The starting design is an 87-residue helical minibinder directed at a DUF1801 domain-containing protein from the Bacteroidota/Chlorobiota group.

Target sequence: MNYSKAVSDYINFAPSDQFEILETLRKLIHTNVKNVSEAIKWNMPVFSNPKNFCYLQSTKNHVTLGFYNPERINDSANLLEGTGKVMKHVKIKSKDEINTELFSKWLKIVSS

Starting binder sequence: SDEDDELVERILDEAPDLLERLAAIAEREGMLDVDEEELDEEGIYLWAWMTDQVATFLLERGMVRYEDAERIAKRALRAKFRRVAGR

This is the structural model for those sequences.
Amino acid sequence: MNYSKAVSDYINFAPSDQFEILETLRKLIHTNVKNVSEAIKWNMPVFSNPKNFCYLQSTKNHVTLGFYNPERINDSANLLEGTGKVMKHVKIKSKDEINTELFSKWLKIVSS
Amino acid sequence: SDEDDELVERILDEAPDLLERLAAIAEREGMLDVDEEELDEEGIYLWAWMTDQVATFLLERGMVRYEDAERIAKRALRAKFRRVAGR
């Protein structure tokens, strides 16, 4: 896994109840997508291979997993949030809300 | 409209930390004067991300209806950016 120090620092300084959420999502990203690069952009982790395909954001009350170009995702259950067409996201308040199977599918779609 | 302008002024007062952070990012990226027709690919994503940050804030607080969130968020961002650019 190609973990950058900058993203590791971001995760380590996030609220303590978000550490496991962020680390679990980071691992999921690297597990499902080959040759992932990490950077801090817009004051948050952005993941690419070679184009940006997702981001993680720590907020006060939740972690956001965001997706670039989500139009290829078939979100029949309407789980993606956001008002625009070119970026959508999900909010995650606990590790139990990480839908590993679904998020793995979405990550493979937006990174391909 | 006058109702939109009053709402934007309320947003500037109620989301000062969020709008200040977004304006700082926009300033670094040269996006304090946004022309959506002229944005390159990275600018399109940054504008969309900033818009959604504000729209989400507004929706979570019941300040807008869903159908108005994007429009009002963009108006609030432009109002904030003009204040930063004009100091």
């Amino acid at each position: 896994m190609n973990y950058s120090k900058a993203v590791s620092d971001y995760i380590n300084f996030a609220p303590s109840d978000q550490f496991e959420i962020l680390e679990t999502l980071r691992k999921l990203i690297h597990t499902n997508v080959k040759n992932v690069s990490e950077a801090i952009k817009w004051n948050m982790p952005v993941f690419s291979n070679p184009k940006n395909f997702c981001y993680l954001q720590s907020t006060k009350n939740h972690v956001t997993l965001g997706f670039y170009n989500p139009e290829r995702i078939n979100d029949s259950a309407n789980l993606l949030e956001g008002t625009g067409k070119v970026m959508k996201h999900v909010k995650i308040k606990s590790k139990d809300e990480i839908n590993t199977e679904l998020f793995s599918k979405w990550l493979k779609i937006v990174s391909s | 409209s006058d109702e939109d302008d009053e709402l934007v002024e309320r947003i500037l007062d109620e989301a000062p930390d969020l709008l200040e952070r977004l304006a700082a990012i926009a300033e670094r990226e040269g996006m304090l004067d946004v022309d959506e027709e002229e944005l390159d690919e990275e600018g399109i994503y940054l504008w969309a991300w900033m818009t959604d940050q504000v729209a989400t804030f507004l929706l979570e607080r019941g300040m807008v209806r869903y159908e108005d969130a994007e429009r009002i968020a963009k108006r609030a961002l432009r109002a904030k950016f003009r204040r930063v650019a004009g100091r």

No binder described here has been made or assayed, so all structures and binding effects are predictions.

The binder lays its third helix across the target's strands and adjoining loops. Binder Y45, L46 and W49 gather around target W42, as does I25 from the second helix. Binder R28, D52 and Q53 hydrogen-bond to target N43, the T83 backbone and Q57, respectively, while binder E41, E42 and E60 form salt bridges with target K51, K41 and K91. Each mutant is built on and compared with the template, the best design up to that point. Swaps always refer to the binder.

## Mutant 1: W49->M/Y66->A

Binder W49 rests against target W42, M44, Y55 and M87, whereas Y66 only grazes target G82 and T83. With both replaced, predicted binding is much weaker, and no reliable complex emerges. Methionine probably cannot fill the space of the broad indole ring, although the second swap may contribute.

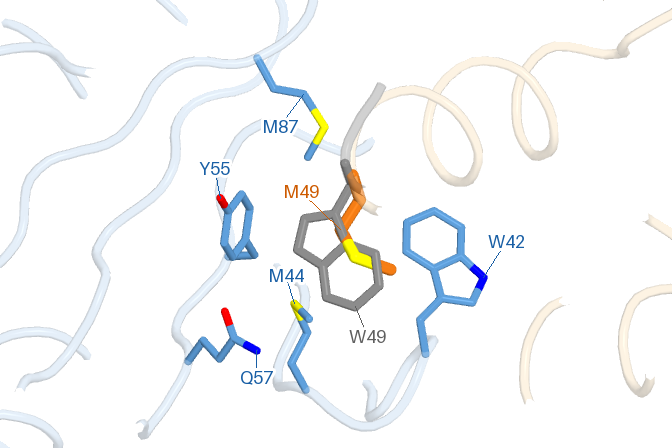
W49->M beside target W42, M44, Y55, Q57 and M87, with the old side chain gray, the new one orange and the target's residues blue. Here and below, any dashes link polar atoms that lie close in one sampled model; the discussion ignores those that don't recur across predictions.

## Mutant 2: T56->L

Binder T56 lies just within reach of target K91. Leucine here makes predicted binding far weaker. It merely brushes target H89, which suggests that a larger hydrophobic group gains little among these polar side chains.

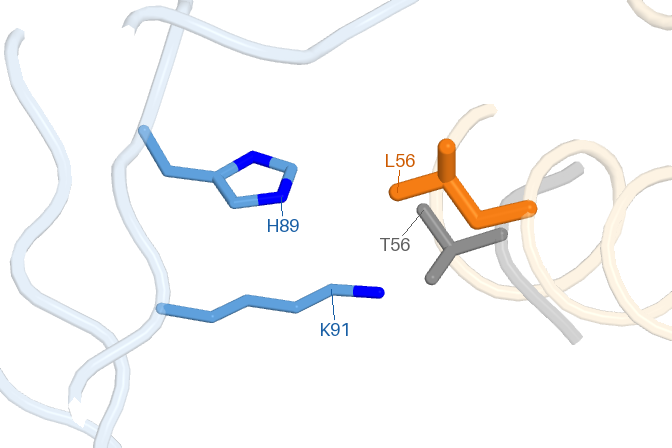
T56->L with target H89 and K91.

## Mutant 3: D33->E/E60->D

Binder D33 sits in a loop with no lasting target contact, and E60 pairs with target K91. Predicted binding is stronger, and this mutant becomes the template.

E33 also stays clear of the target. D60 keeps the salt bridge, despite lying near the like charge of target E81. Binder T56 now packs against target H89, while binder Y45 leaves target M87 and binder D52 loses its bond to the target backbone. The shorter acid may seat the helix differently, though this pair alone cannot assign the credit.

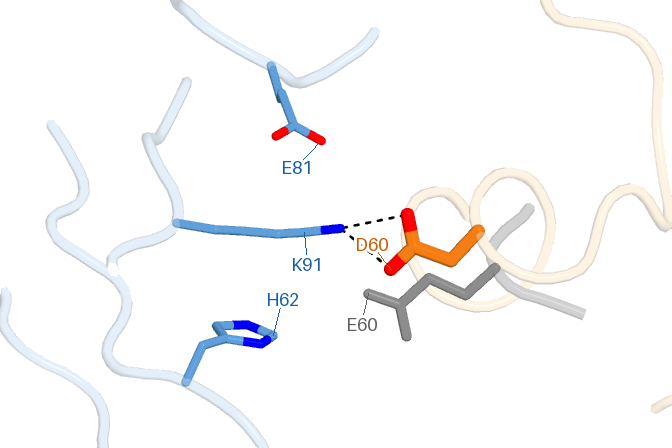
E60->D with target H62, E81 and K91.

## Mutant 4: A55->P/Y66->W

Binder A55 skims target T83, and Y66 leans on the same residue in this template. The pair weakens predicted binding sharply. Both new side chains touch target T83, but binder T56 loses target H89. Proline lacks the backbone NH that a helix needs and may distort this one, though the tryptophan could also be responsible.

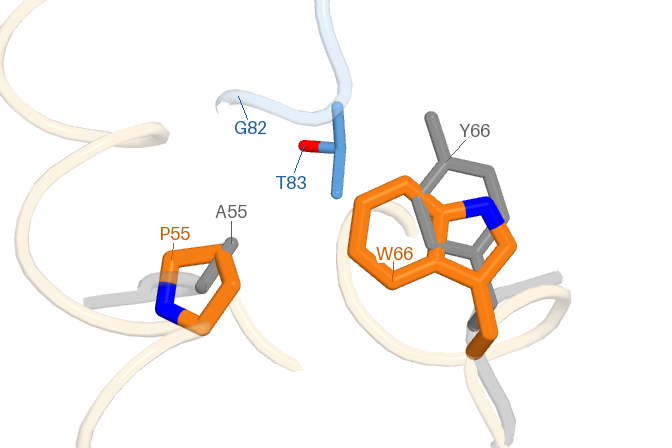
A55->P and Y66->W with target G82 and T83.

## Mutant 5: E41->L/Y45->F

Binder E41 now only brushes target K51. Binder Y45 contacts target W42, Y68, N69 and V86, with a hydrogen bond to N69. Predicted binding comes out weaker.

L41 lies against target K51. F45 loses target N69 and V86 and reaches V46, N52, Y55 and M87 instead, while binder W49 parts from target W42 and M87. The tyrosine hydroxyl may hold the ring in position, but the two swaps cannot be separated.

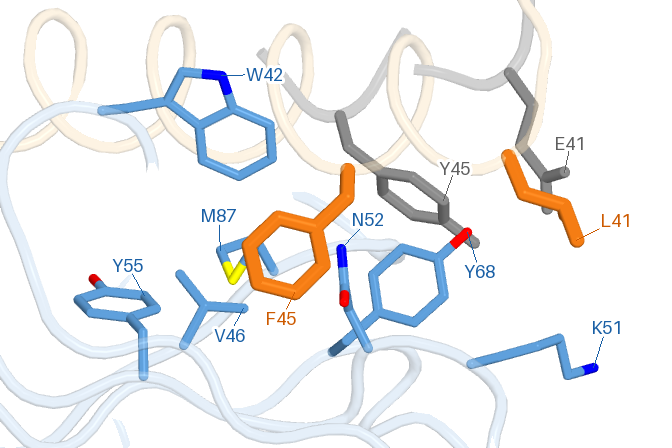
E41->L and Y45->F with target W42, V46, K51, N52, Y55, Y68 and M87.

## Mutant 6: L59->T

Binder L59 makes only glancing contact with target T83. Threonine leaves predicted binding essentially unchanged, and the template stands. T59 has no steady partner, while binder A48 gains target V86 and binder Y66 bonds to the backbone of target G82. Position 59 appears peripheral.

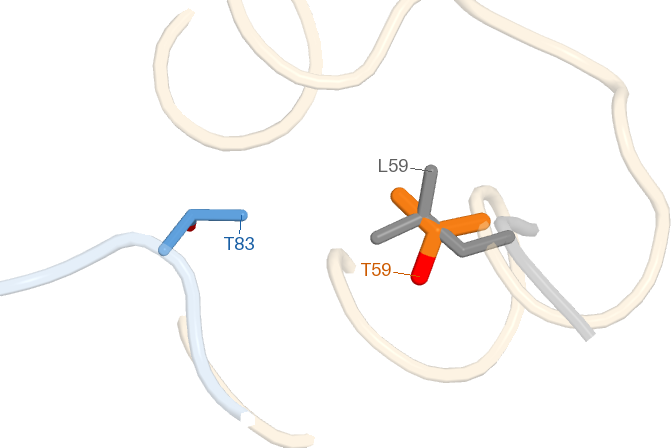
L59->T with target T83.

## Mutant 7: L46->V/A48->L

Binder L46 presses on target W42, and A48 on target M87. This mutant is predicted to bind far more weakly, and it cannot be placed on the target with confidence. Valine is shorter and less suited to a helix, while leucine may crowd the space that alanine fits. Either could upset the hydrophobic contact.

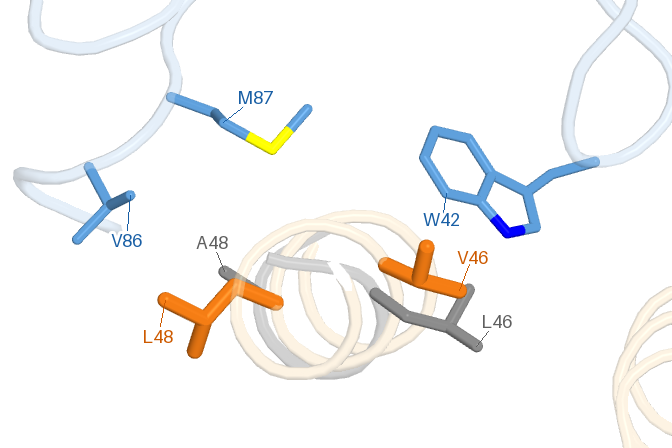
L46->V and A48->L with target W42, V86 and M87.

## Mutant 8: D60->E

Binder D60 bridges to target K91, close to target E81. Restoring the original glutamate, with E33 retained, gives much weaker predicted binding.

The salt bridge survives and some starting contacts return, but binder D52 and T56 lose target H89, and binder Y66 loses its packing on target T83. This reversal points to aspartate as the useful swap in mutant 3. Since the charge is identical, its shorter reach probably lets neighboring residues fit better.

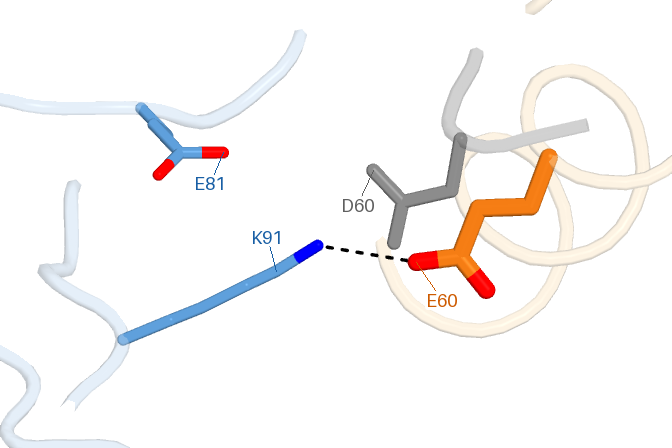
D60->E with target E81 and K91.

## Mutant 9: I25->L/A48->G

Binder I25 covers target W42 and N43, and A48 meets target M87. Predicted binding becomes far weaker. L25 retains only target W42, G48 hardly reaches target M87, and binder Y45 no longer packs against target N69. Thinner packing and glycine's tendency to loosen helices are both plausible causes.

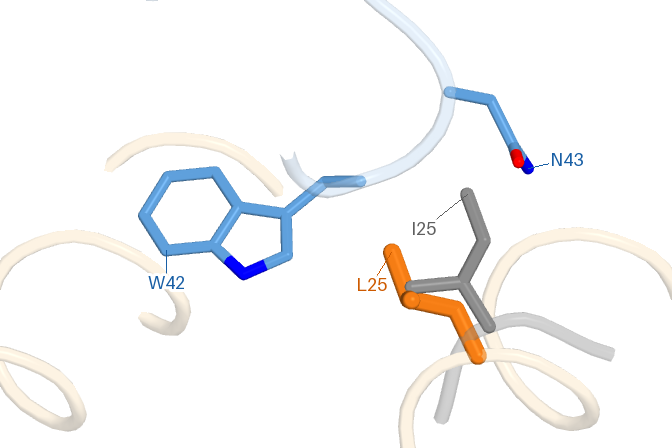
I25->L with target W42 and N43.

## Mutant 10: Q53->K/Y66->A

Binder Q53 hydrogen-bonds to target Q57, and Y66 rests on target T83. Together the swaps yield markedly weaker predicted binding. K53 bonds to both target Y55 and Q57, yet A66 scarcely reaches target T83 and binder I25 loses target N43. The missing ring, or a positive charge facing a lysine-rich surface, may outweigh the added bond.

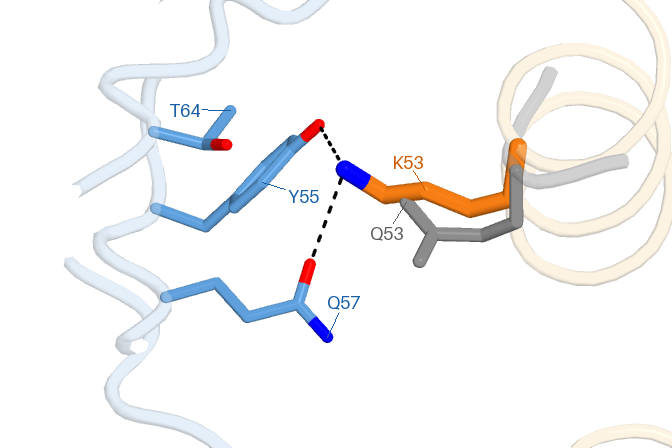
Q53->K with target Y55, Q57 and T64.

## Mutant 11: Q53->S

This swap shortens binder Q53, the hydrogen-bond partner of target Q57. Predicted binding stays about level, and the template is retained. Serine makes no persistent target contact, so the glutamine's bond appears dispensable, perhaps because water can satisfy these groups about as well.

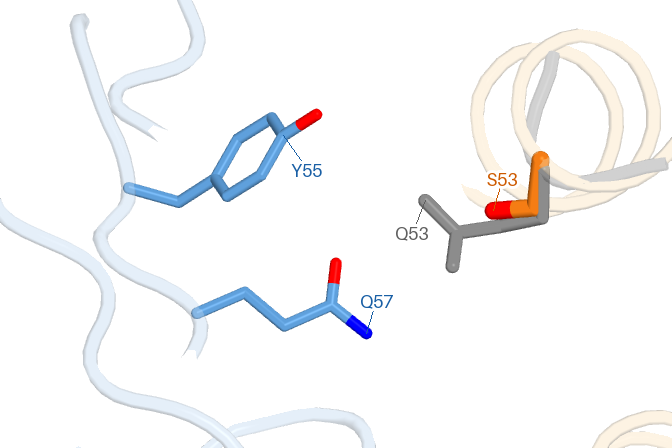
Q53->S with target Y55 and Q57.

## Mutant 12: E42->R/L46->D

Binder E42 forms a salt bridge with target K41, and L46 lies against target W42. Predicted binding is drastically weaker, with no dependable binding arrangement. Arginine would face a like charge, and aspartate would put a charge against an aromatic ring, so either could explain the loss.

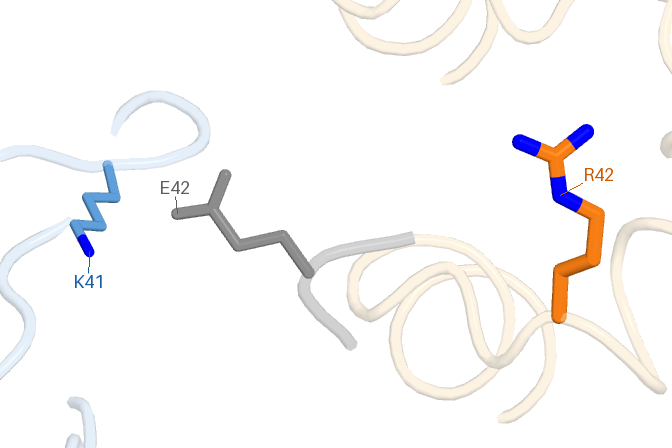
E42->R with target K41, the mutant laid onto the template's pose.

## Mutant 13: E41->R/E70->V

Binder E41 and E70 lightly touch target K51 and T83, respectively. Replacing them makes predicted binding much weaker. R41 packs against target K51, bringing positive charges together. V70 settles on target T83, and binder T56 loses target H89. Repulsion is a reasonable suspect, although the valine's effect is not isolated.

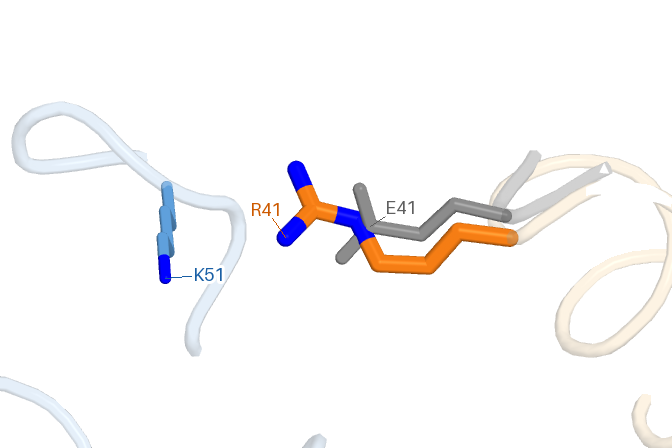
E41->R with target K51.

## Mutant 14: Y45->W/D52->N

Binder Y45 lies among target W42, Y68, N69 and V86, bonded to N69, while D52 hydrogen-bonds to target H89. The result is far weaker predicted binding.

Binder N52 keeps the bond to target H89 but carries no charge. W45 abandons target N69 and V86 for target N52, F53, Y55 and M87, and binder W49 loses target W42. The resemblance to the phenylalanine mutant suggests that tyrosine places its ring better than either alternative, though neither is tried alone.

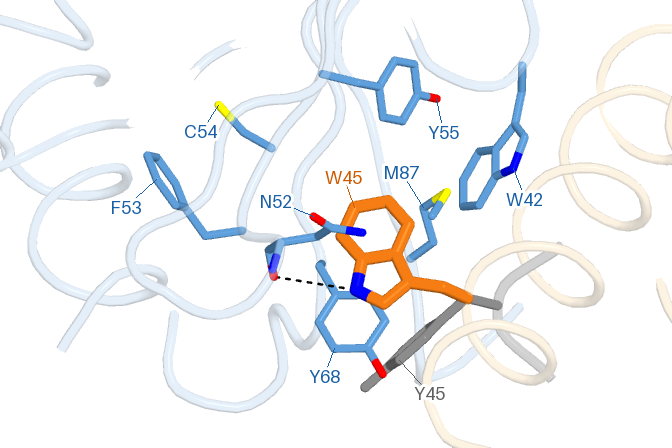
Y45->W with target W42, N52, F53, C54, Y55, Y68 and M87.

## Mutant 15: T56->D

Binder T56 packs against target H89. With aspartate, predicted binding is stronger, and the mutant becomes the new template.

D56 hydrogen-bonds to target H89 and both packs against and forms a salt bridge with target K91, apparently outweighing the nearby negative charge of target E81. Binder Y45 regains target M87, while binder W49 leaves it and bonds to target Q57. Binder D52 gives up its bond to target H89 and touches target G82. Set beside the leucine mutant, this suggests that the site rewards a compact, complementary charge over hydrophobic bulk.

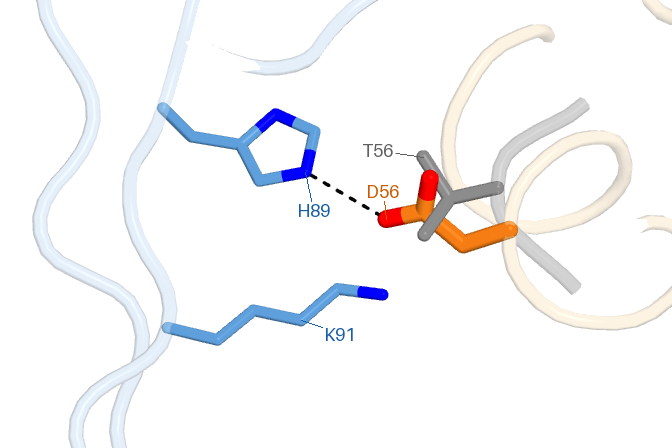
T56->D with target H89 and K91.

## Mutant 16: I72->F/R78->E

Binder I72 and R78, both in the fourth helix, have no steady contact with the target. Predicted binding is about the same, so neither swap is kept. The new residues also stay off the interface, which probably explains why even a charge reversal is tolerated.

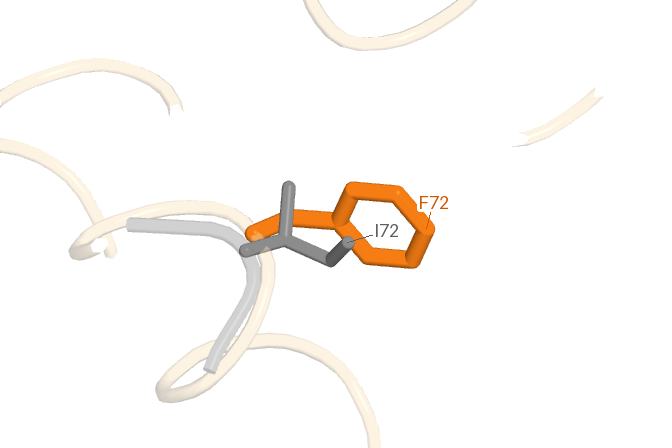
I72->F, with no target residue close enough to be drawn.

## Mutant 17: I72->F

Here binder I72, which lies away from the target, is replaced alone. No appreciable change in predicted binding follows, and the template remains. F72 finds no target partner, so the preceding result is unlikely to conceal two opposing effects.

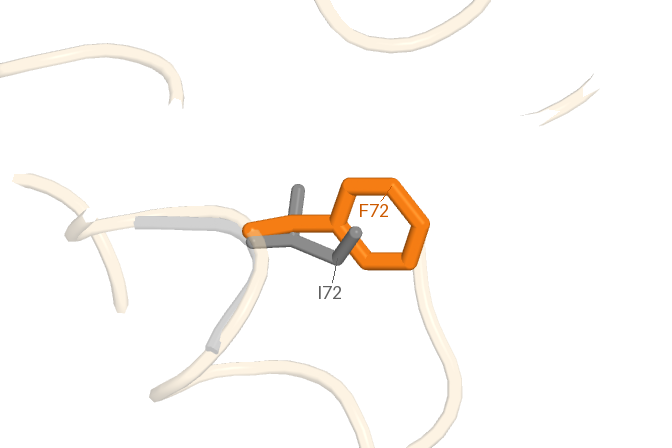
I72->F as a single swap, with no target residue near enough to show.

## Mutant 18: E42->R/A55->D

Binder E42 pairs with target K41, and A55 just reaches target T83. Predicted binding is far weaker, and no trustworthy complex is obtained. Both mutants containing R42 behave this way, consistent with repulsion from target K41. Each carries a second swap, however, and D55 may itself fit poorly against the target loop.

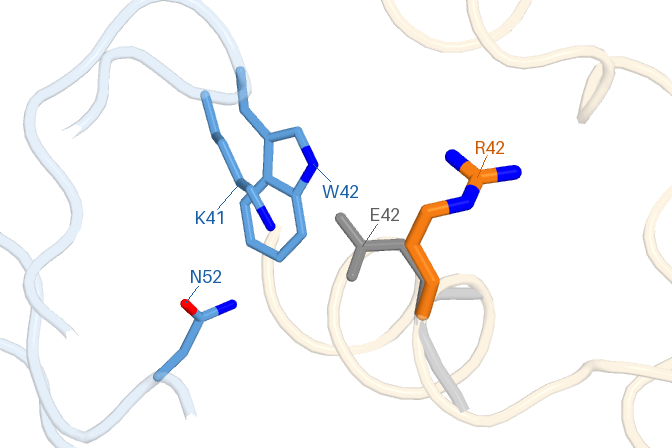
E42->R with target K41, W42 and N52, the mutant laid onto the template's pose.

## What the target favors

The best design is mutant 15, which carries D33->E/T56->D/E60->D. Its interface is modelled with confidence, and its predicted binding is far stronger than that of the starting design.

Final binder sequence: SDEDDELVERILDEAPDLLERLAAIAEREGMLEVDEEELDEEGIYLWAWMTDQVADFLLDRGMVRYEDAERIAKRALRAKFRRVAGR

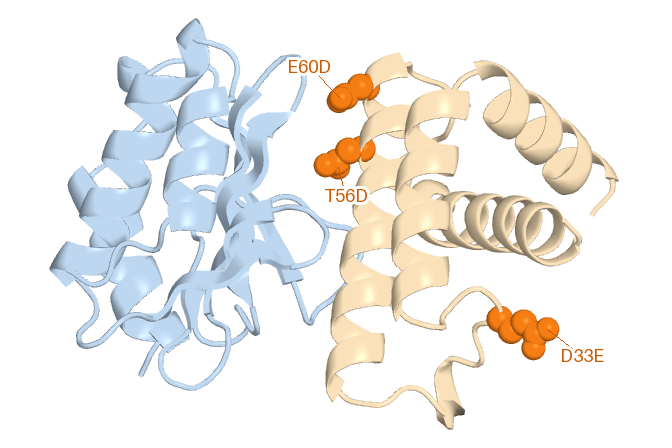
The final complex, with the target pale blue, the binder pale orange and the side chains that differ from the start as orange spheres.

The predictions favor a hydrophobic center flanked by acids. Binder I25, Y45, L46 and W49 surround target W42, with the tyrosine bonded to target N69, the tryptophan extending to target M44 and Y55, and a small alanine at binder position 48 against target M87. Binder E42 meets target K41 on one side, and binder D52 bonds to target T83 on the other. These preferences rest on paired swaps and are therefore tentative.

The clearest evidence concerns binder positions 56 and 60, where single swaps favor short aspartates facing target H89 and K91. Binder position 53 accepts serine, 59 accepts threonine, and the remote 72 and 78 tolerate the changes tried.

The predictions argue against leucine at binder position 56 and glutamate at 60. Less directly, they discourage positive charges opposite the target's lysines, proline or glycine within the binding helix, removal of the binder's Y66 ring, and reshaping of the side chains around target W42.